The surface this nanobody covers is a largely helical patch where leucines and glycines lie beside a cluster of glutamates. It belongs to a bacterial protein containing an electron transfer flavoprotein alpha/beta-subunit N-terminal domain. Every structure and binding effect described here is computed, not measured.

Target sequence: MSDTKKIAVIVRDRPGEALRVSGGLTLADDTVDVFILDRKLDKANPEIAAPLELVNELELKTYSNNPDNGATTLTLDEMAKKLLEYDVVVPY

Starting nanobody: QGQLVESGGGLVQPGGSLRLSCADAGDHGFIPAMAWYRQAPGKERELVARISRLGNIKYADFVKGRFTISRDNAKSTLYLQMNSLKPEDTAMYYCARRNVLPDLGLEDYWGQGTRVTVSA

Predicted structure:
């Protein structure tokens, strides 16, 4: 029986890769929450749109300091406090 | 490609009930969601109900509490309990399974369907 980790993936510079990794870690039976920093995701870009669809289909919890990302809105201070709840924080 | 087998359709009077079943044998990898769709003659296929791997359920607006989707993981079987059936529910009913592919893409697999006819 594998241990389940609670993982925060930070979406910053490489959003397609961050979202893809979020999906992959969930398929490996970890709990993954997604934190989208600052920029609006470019949903017209298929490299972002496709893994975002996976993240949404998996119903991962998503947070952002940008309300235009369709995620739960948190300030940077709120995110910093919430990130303390995670076993692993993986920035992208 | 796995095989989805629907059963439980038939002819029923208005106000009647049917229970549809969808057997999903075998190991098909990660399955984030399963659903029931329907298609009446001359119409587009439309969602009836969906259940996610986390147990979150969505019903189409026309269901209005008349149908209940459920899942028995031990039997690998999806159900649709259909109560208070109306003539407008007459359609072919399809089971669908959404899979995650090795490249992390999403793909839908469909059963052959089971016919439901609601008439006096």

Numbering is sequential along each chain and follows no antibody scheme. On the target, Leu27, Leu54 and Leu58 form the hydrophobic part of the patch, and Glu53, Glu57 and Glu59 the acidic part. The binder has a Leu54 of its own, in CDR2. Each step is compared with the baseline, the best design so far, and all substitutions are in the binder.

The first step is p.Pro32Val + p.Val100Leu. Pro32 in CDR1 rests against target Glu57, and Val100 in CDR3 against target Leu27 and Leu54. The pair is computed to be strongly unfavorable and is dropped. The variant cannot be placed reliably on the target, so there are no contacts to explain why.

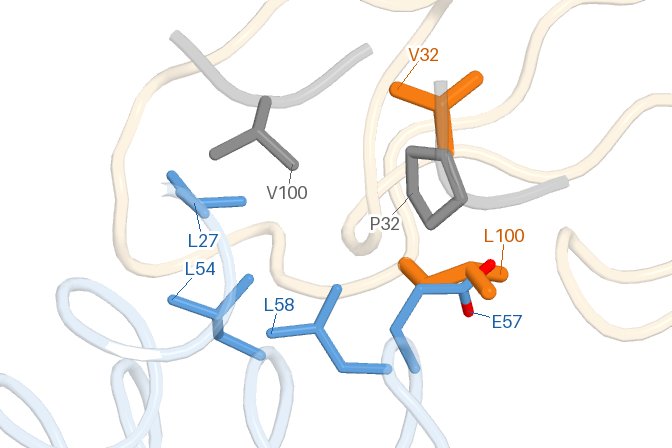
p.Pro32Val + p.Val100Leu overlaid on the earlier pose, with old side chains gray, new ones orange, and target Leu27, Leu54, Glu57 and Leu58 blue. Only one of the repeated predictions is pictured each time, with dashes for its possible hydrogen bonds; a bond that most other predictions lack is treated as absent in the text.

Next, p.Ile31Val + p.Lys58Gln alters a CDR1 and a CDR2 residue, neither in steady contact with the target. This is expected to help, and it becomes the baseline. The new side chains make no lasting contact either, leaving the gain unexplained by the interface.

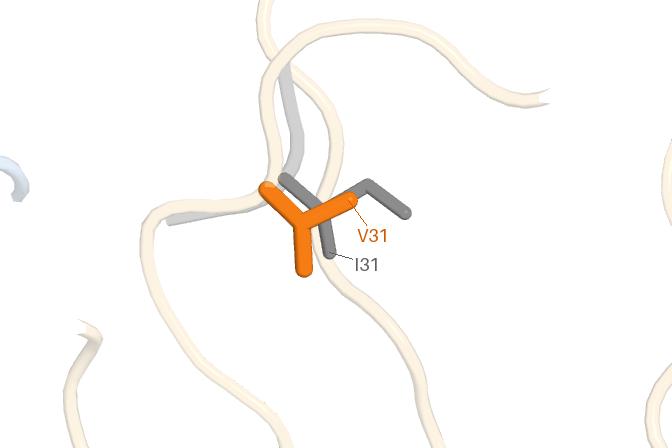
p.Ile31Val, with no target residue near enough to draw.

In p.Phe30Leu + p.Asn56Gly, the CDR1 phenylalanine being replaced lies against target Leu27 and Leu58, while the CDR2 asparagine hydrogen-bonds to target Glu59. The change is expected to hurt, so the baseline stands. Leu30 reaches only Leu27, and Gly56 hardly meets Glu59. Both smaller residues give up contact, and either loss could be responsible.

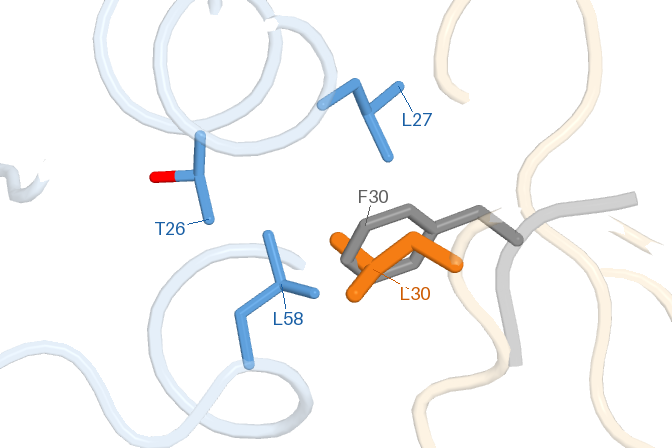
p.Phe30Leu beside target Thr26, Leu27 and Leu58.

With p.Phe30Met + p.Arg98Lys, the same ring is exchanged along with the CDR3 arginine that forms a salt bridge to target Glu57. The result is computed to be unfavorable. Met30 holds target Leu27 but not Leu58, Lys98 touches Glu57 without the bridge, and binder Pro32 leaves Glu57. Even conservative swaps seem able to thin an interface.

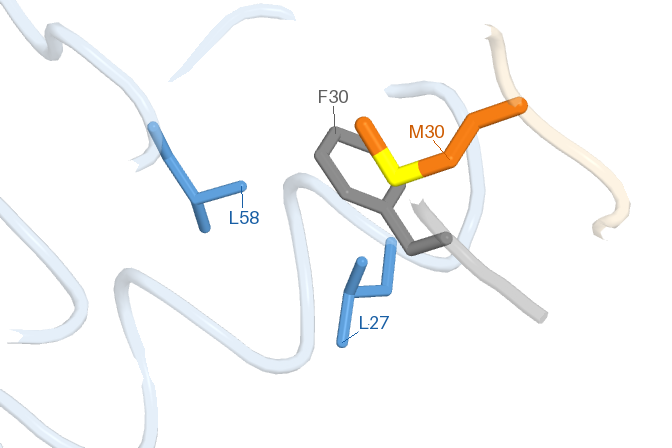
p.Phe30Met near target Leu27 and Leu58, with the old binder superposed on the new pose.

The step p.Pro32Val + p.Ala33Trp changes two CDR1 neighbors: the proline leans on target Glu57, which the alanine only grazes. Computed to be favorable, both substitutions are carried forward. Val32 keeps the contact, and Trp33 hydrogen-bonds to Glu57, a natural role for an indole NH. Binder Arg53 gains packing against target Leu58, although Glu57 loses a salt bridge from binder Arg50 and contact with binder Leu106. The new hydrogen bond plausibly contributes, but neither substitution is tested alone.

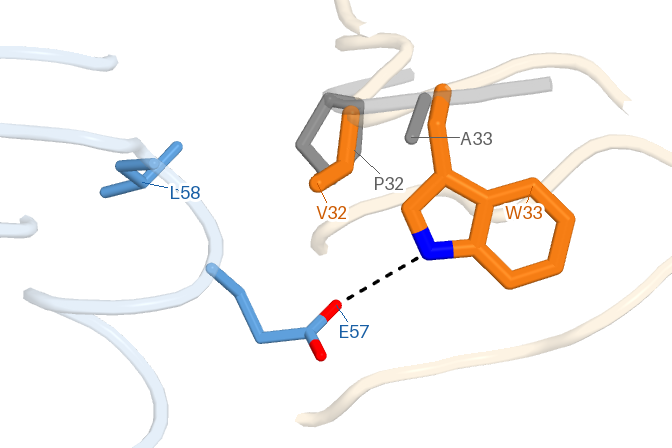
p.Pro32Val + p.Ala33Trp with target Glu57 and Leu58.

In CDR2, p.Ser52His + p.Leu54Val replaces a serine hydrogen-bonded to target Glu59 and a leucine that brushes target Leu58 and Glu59. This is expected to hurt badly. His52 lies against both and bonds to the backbone of target Glu57, while Val54 stays peripheral. Binder Leu106 regains Glu57, but the serine's bond and that of binder Trp33 are gone, suggesting that the larger ring upsets the polar network.

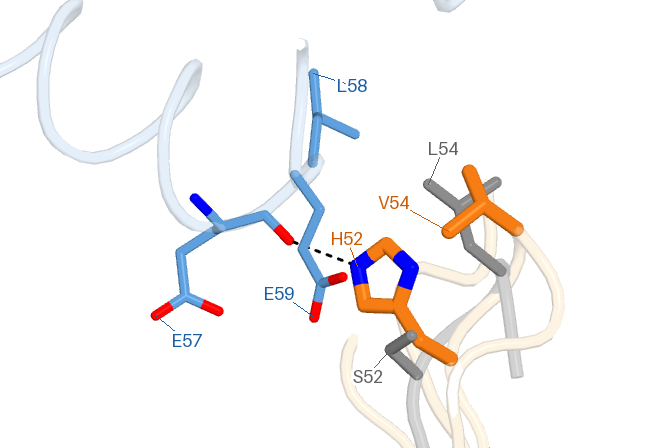
p.Ser52His + p.Leu54Val alongside target Glu57, Leu58 and Glu59.

In CDR3, p.Val100Trp + p.Leu106Tyr enlarges the valine on target Leu27 and Leu54 and a leucine now only skimming target Leu54 and Glu57. The computed effect is highly unfavorable. Trp100 keeps the valine's partners, and Tyr106 packs along target Glu53, Leu54 and Glu57, adding hydrogen bonds. However, the binder shifts: its Val32 and Arg53 gain contacts, but Phe30 leaves both its target leucines and Trp33 loses its bond. The added bulk probably fits only by displacing the rest of the interface.

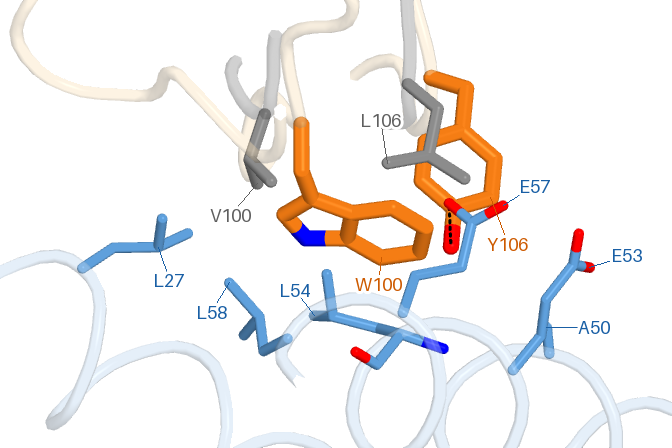
p.Val100Trp + p.Leu106Tyr among target Leu27, Glu53, Leu54, Glu57 and Leu58.

Two marginal contacts change in p.Leu54Asp + p.Leu101Trp, since binder Leu54 scarcely reaches target Leu58 and Glu59, and Leu101 scarcely reaches target Leu27. The pair is expected to hurt greatly. No dependable bound arrangement emerges. An aspartate near Glu59 might be repelled, but that is conjecture, and the tryptophan may matter as much.

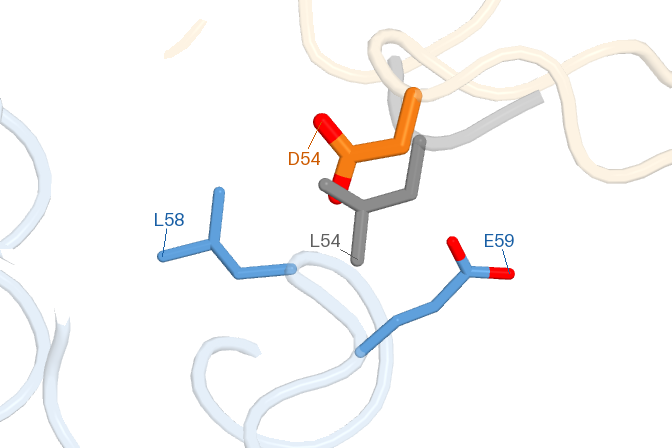
p.Leu54Asp next to target Leu58 and Glu59.

Then p.Arg98Lys + p.Leu106Lys puts lysines in place of the arginine bridging to target Glu57 and the leucine loosely adjoining target Leu54 and Glu57. It is computed to be unfavorable. Both lysines form salt bridges with Glu57, and Lys106 also pairs with target Glu53 and lies on target Leu54. Binder Trp33 loses its bond, however. Exposed charges pay for shedding water, so the extra bridges may not make up for that loss.

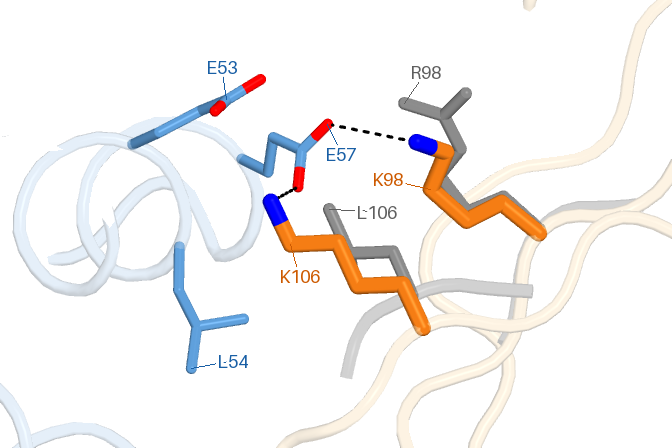
p.Arg98Lys + p.Leu106Lys with target Glu53, Leu54 and Glu57.

The substitutions p.Trp33Lys + p.Leu54Tyr remove the indole bonded to target Glu57 and the leucine at the fringe of target Leu58 and Glu59. Together they are expected to hurt. Lys33 makes a salt bridge to Glu57, and Tyr54 covers Leu58 and Glu59, bonding to the Leu58 backbone. Binder Leu106 returns to Glu57, but binder Val32 leaves it and binder Arg53 lets go of Leu58. The new contacts appear to come at the expense of better ones.

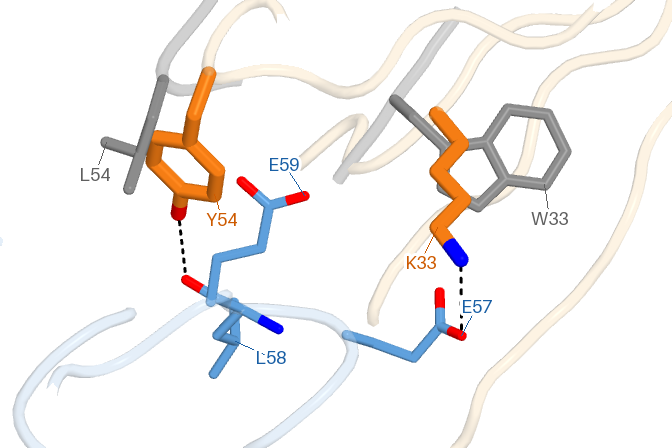
p.Trp33Lys + p.Leu54Tyr beside target Glu57, Leu58 and Glu59.

With p.Ser52Pro + p.Arg53Trp, the residues exchanged are the serine bonded to target Glu59 and the arginine that lies on target Leu58 and bonds to its backbone. This step is computed to be very unfavorable. Its pose is too uncertain to read contacts from, though proline has no hydroxyl to offer and might also distort the loop.

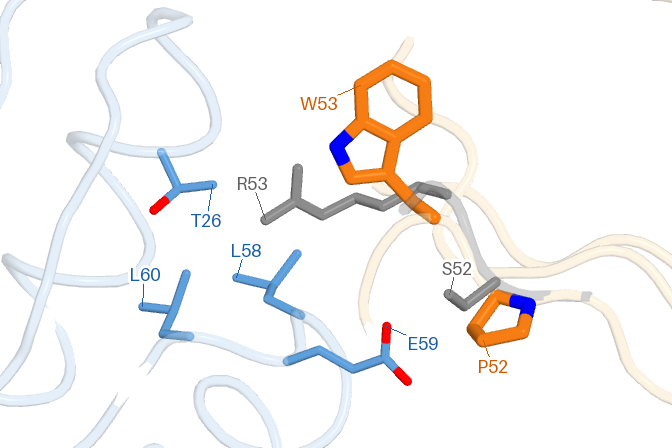
p.Ser52Pro + p.Arg53Trp overlaid on the earlier pose, near target Thr26, Leu58, Glu59 and Leu60.

Next comes p.Phe30Met + p.Leu54His. In this baseline, Phe30 spans target Thr26, Leu27 and Leu58, while binder Leu54 still just brushes Leu58 and Glu59. The combination is expected to hurt severely. Met30 retains only Leu27, and although His54 hydrogen-bonds to Glu59, binder Arg53 loses its hold on Leu58. Uncovering that leucine from two directions is a likely cost.

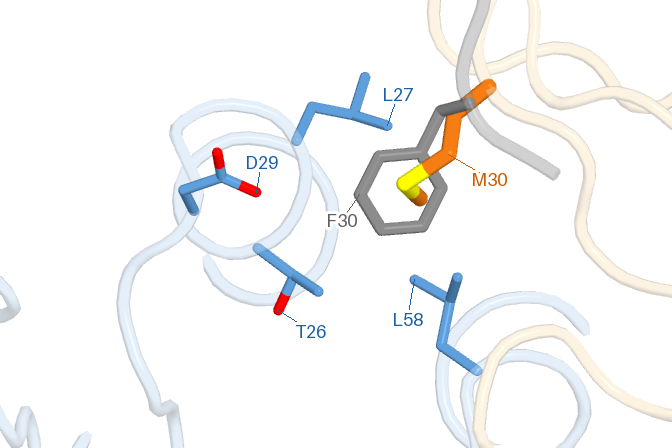
p.Phe30Met with target Thr26, Leu27, Asp29 and Leu58.

In p.Val100Leu + p.Asp108Thr, the valine sits on target Leu27 and Leu54, and the aspartate, also in CDR3, has no steady target partner. The pair is computed to be favorable and joins the baseline. Leu100 extends to target Leu58 as well, while Thr108 remains out of contact. Nearby packing rearranges: target Leu58 trades binder Phe30 for Val32, and target Leu54 trades binder Leu104 for Leu106. A slightly longer aliphatic chain may fill the leucine patch better, though Thr108 could contribute indirectly. Val32 and Leu100 are the very pair dropped in the first step, so their effect seems to depend on the surrounding sequence.

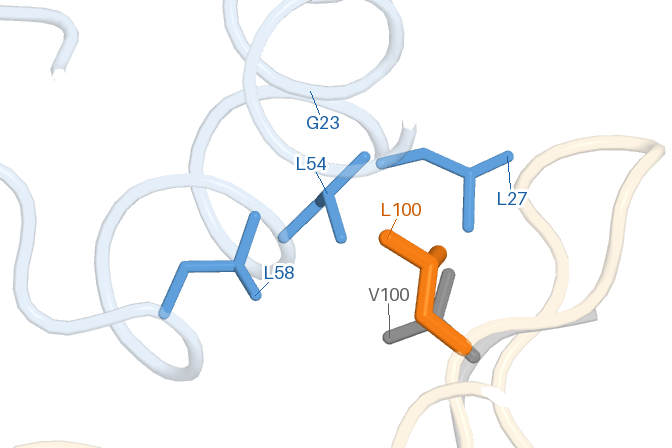
p.Val100Leu among target Gly23, Leu27, Leu54 and Leu58.

The step p.Val32Ile + p.Leu104Asp alters the valine on target Glu57 and Leu58 and a CDR3 leucine now lying over target Arg20 and Gly24. It is expected to hurt a great deal. Ile32 keeps both partners, but Asp104 hardly reaches Arg20 despite their opposite charges. Binder Trp33 loses its bond, and binder Leu54 loses the packing it has by now against target Glu59. The spot beside Arg20 may suit nonpolar cover better than a short carboxylate.

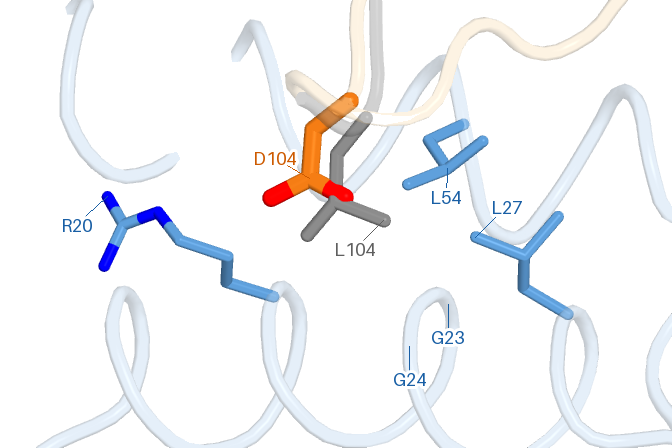
p.Leu104Asp near target Arg20, Gly23, Gly24, Leu27 and Leu54.

For p.Phe30Tyr + p.Leu54Lys, the original ring touches target Thr26 and Leu27, and the original leucine touches target Glu59. The computed outcome is unfavorable. Tyr30 keeps Leu27 alone, and Lys54 lies along Glu59 and bonds to its backbone, while binder Arg53 loses its bond to target Leu58. Either the added hydroxyl or the disturbance in CDR2 could account for this.

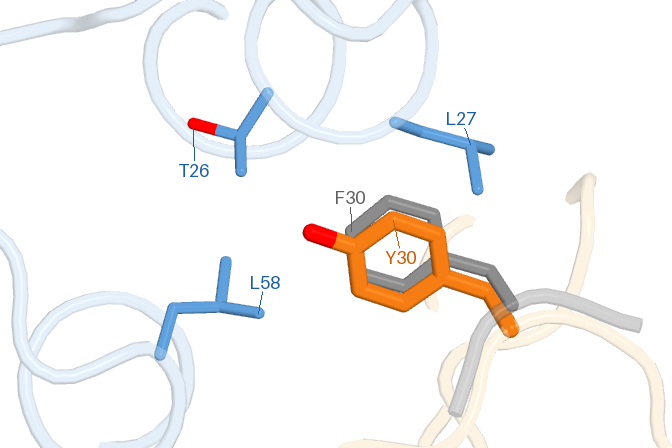
p.Phe30Tyr beside target Thr26, Leu27 and Leu58.

Two starting residues return in p.Val32Pro + p.Leu100Val, replacing the valine on target Glu57 and Leu58 and the leucine on all three target leucines. The reversal is expected to hurt. Neither restored residue reaches Leu58. Binder Phe30 moves back to it from target Thr26, and binder Arg98 and Leu106 pick up target Glu53, apparently without compensating. This supports Val32 and Leu100 as a pair in the present background.

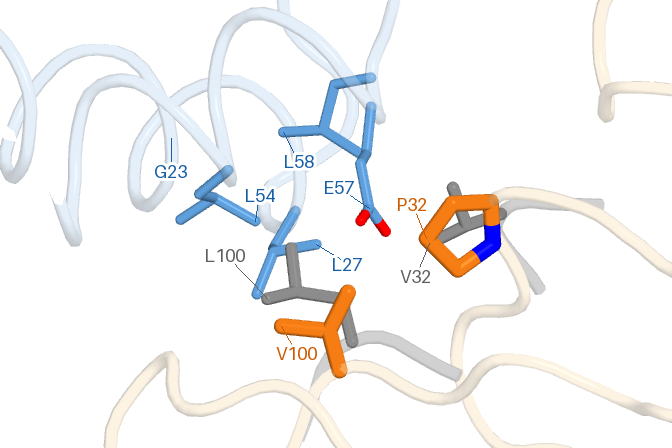
p.Val32Pro + p.Leu100Val with target Gly23, Leu27, Leu54, Glu57 and Leu58.

In p.Asn56Thr + p.Leu106Ile, the asparagine both packs against and bonds to target Glu59, and the leucine rests on target Leu54 and Glu57. These substitutions are computed to be unfavorable. Thr56 keeps only the bond, and Ile106 merely grazes target Leu54. At Glu57, binder Arg98 gains packing while binder Trp33 loses its bond. Branching closer to the backbone may leave both new residues short of their partners.

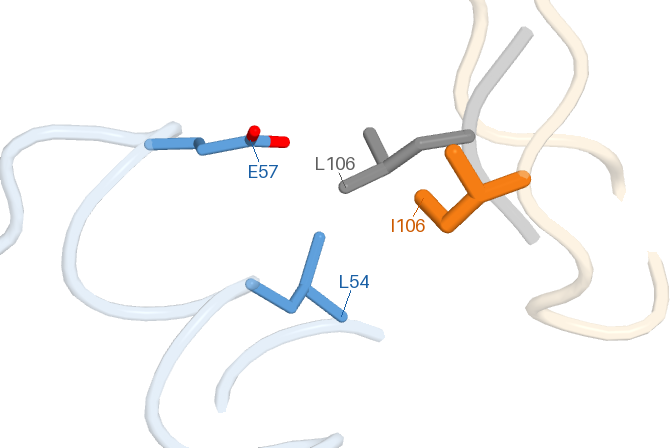
p.Leu106Ile next to target Leu54 and Glu57.

The step p.Leu54His + p.Leu100Phe exchanges the CDR2 leucine on target Glu59 and the CDR3 leucine on target Leu27, Leu54 and Leu58. It is expected to hurt markedly. His54 bonds to Glu59, and Phe100 gains target Gly23 but gives up Leu58. Binder Phe30 switches from target Thr26 to Leu58, binder Arg53 loses its backbone bond, and binder Leu104 leaves target Arg20. As with tryptophan earlier, a ring at position 100 may crowd its neighbors, although the histidine could share the blame.

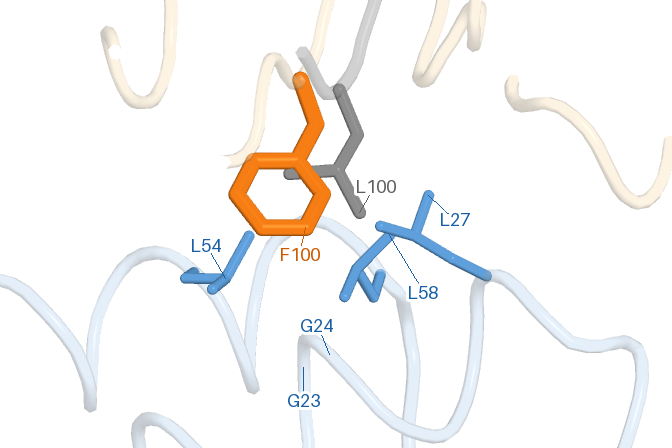
p.Leu100Phe among target Gly23, Gly24, Leu27, Leu54 and Leu58.

The best design overall thus carries p.Ile31Val + p.Pro32Val + p.Ala33Trp + p.Lys58Gln + p.Val100Leu + p.Asp108Thr. It is computed to be far more favorable than the starting nanobody, and its interface is predicted with confidence.

Final nanobody: QGQLVESGGGLVQPGGSLRLSCADAGDHGFVVWMAWYRQAPGKERELVARISRLGNIQYADFVKGRFTISRDNAKSTLYLQMNSLKPEDTAMYYCARRNLLPDLGLETYWGQGTRVTVSA

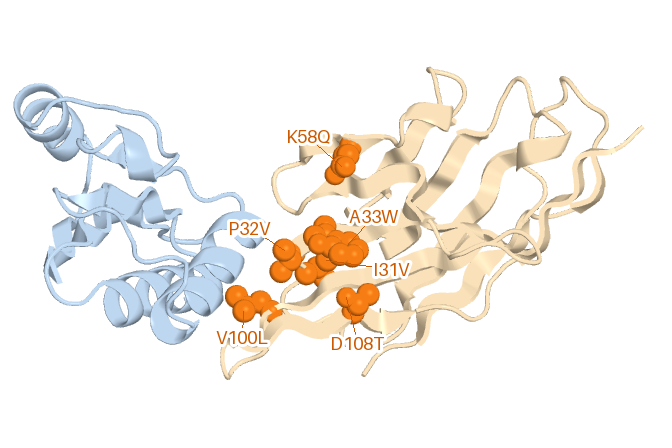
The whole final complex, with the target pale blue, the binder pale orange, and side chains that differ from the start as orange spheres.

Against this target, the predictions favor closely fitting nonpolar side chains over the hydrophobic patch. Binder Leu100 spans target Leu27, Leu54 and Leu58. Around it sit binder Phe30 on target Thr26 and Leu27, Val32 on target Glu57 and Leu58, Leu104 on target Arg20 and Gly24, and Leu106 on target Leu54 and Glu57. Along the acidic edge they favor well-placed hydrogen-bond donors: binder Trp33 and the salt-bridging Arg98 for target Glu57, the small polar Ser52 and Asn56 for target Glu59, and Arg53 for the backbone of target Leu58, with binder Leu54 resting on Glu59.

The predictions disfavor variants with aromatic bulk at binder position 100, aspartate at 104, extra lysines facing the glutamates, or replacements for binder Phe30, Ser52 or Leu54. Because substitutions come in pairs, these preferences are inferences. The most consistent warning is that every variant that loses the hydrogen bond of binder Trp33 or Arg53 is predicted to bind less well, whatever new contacts it makes.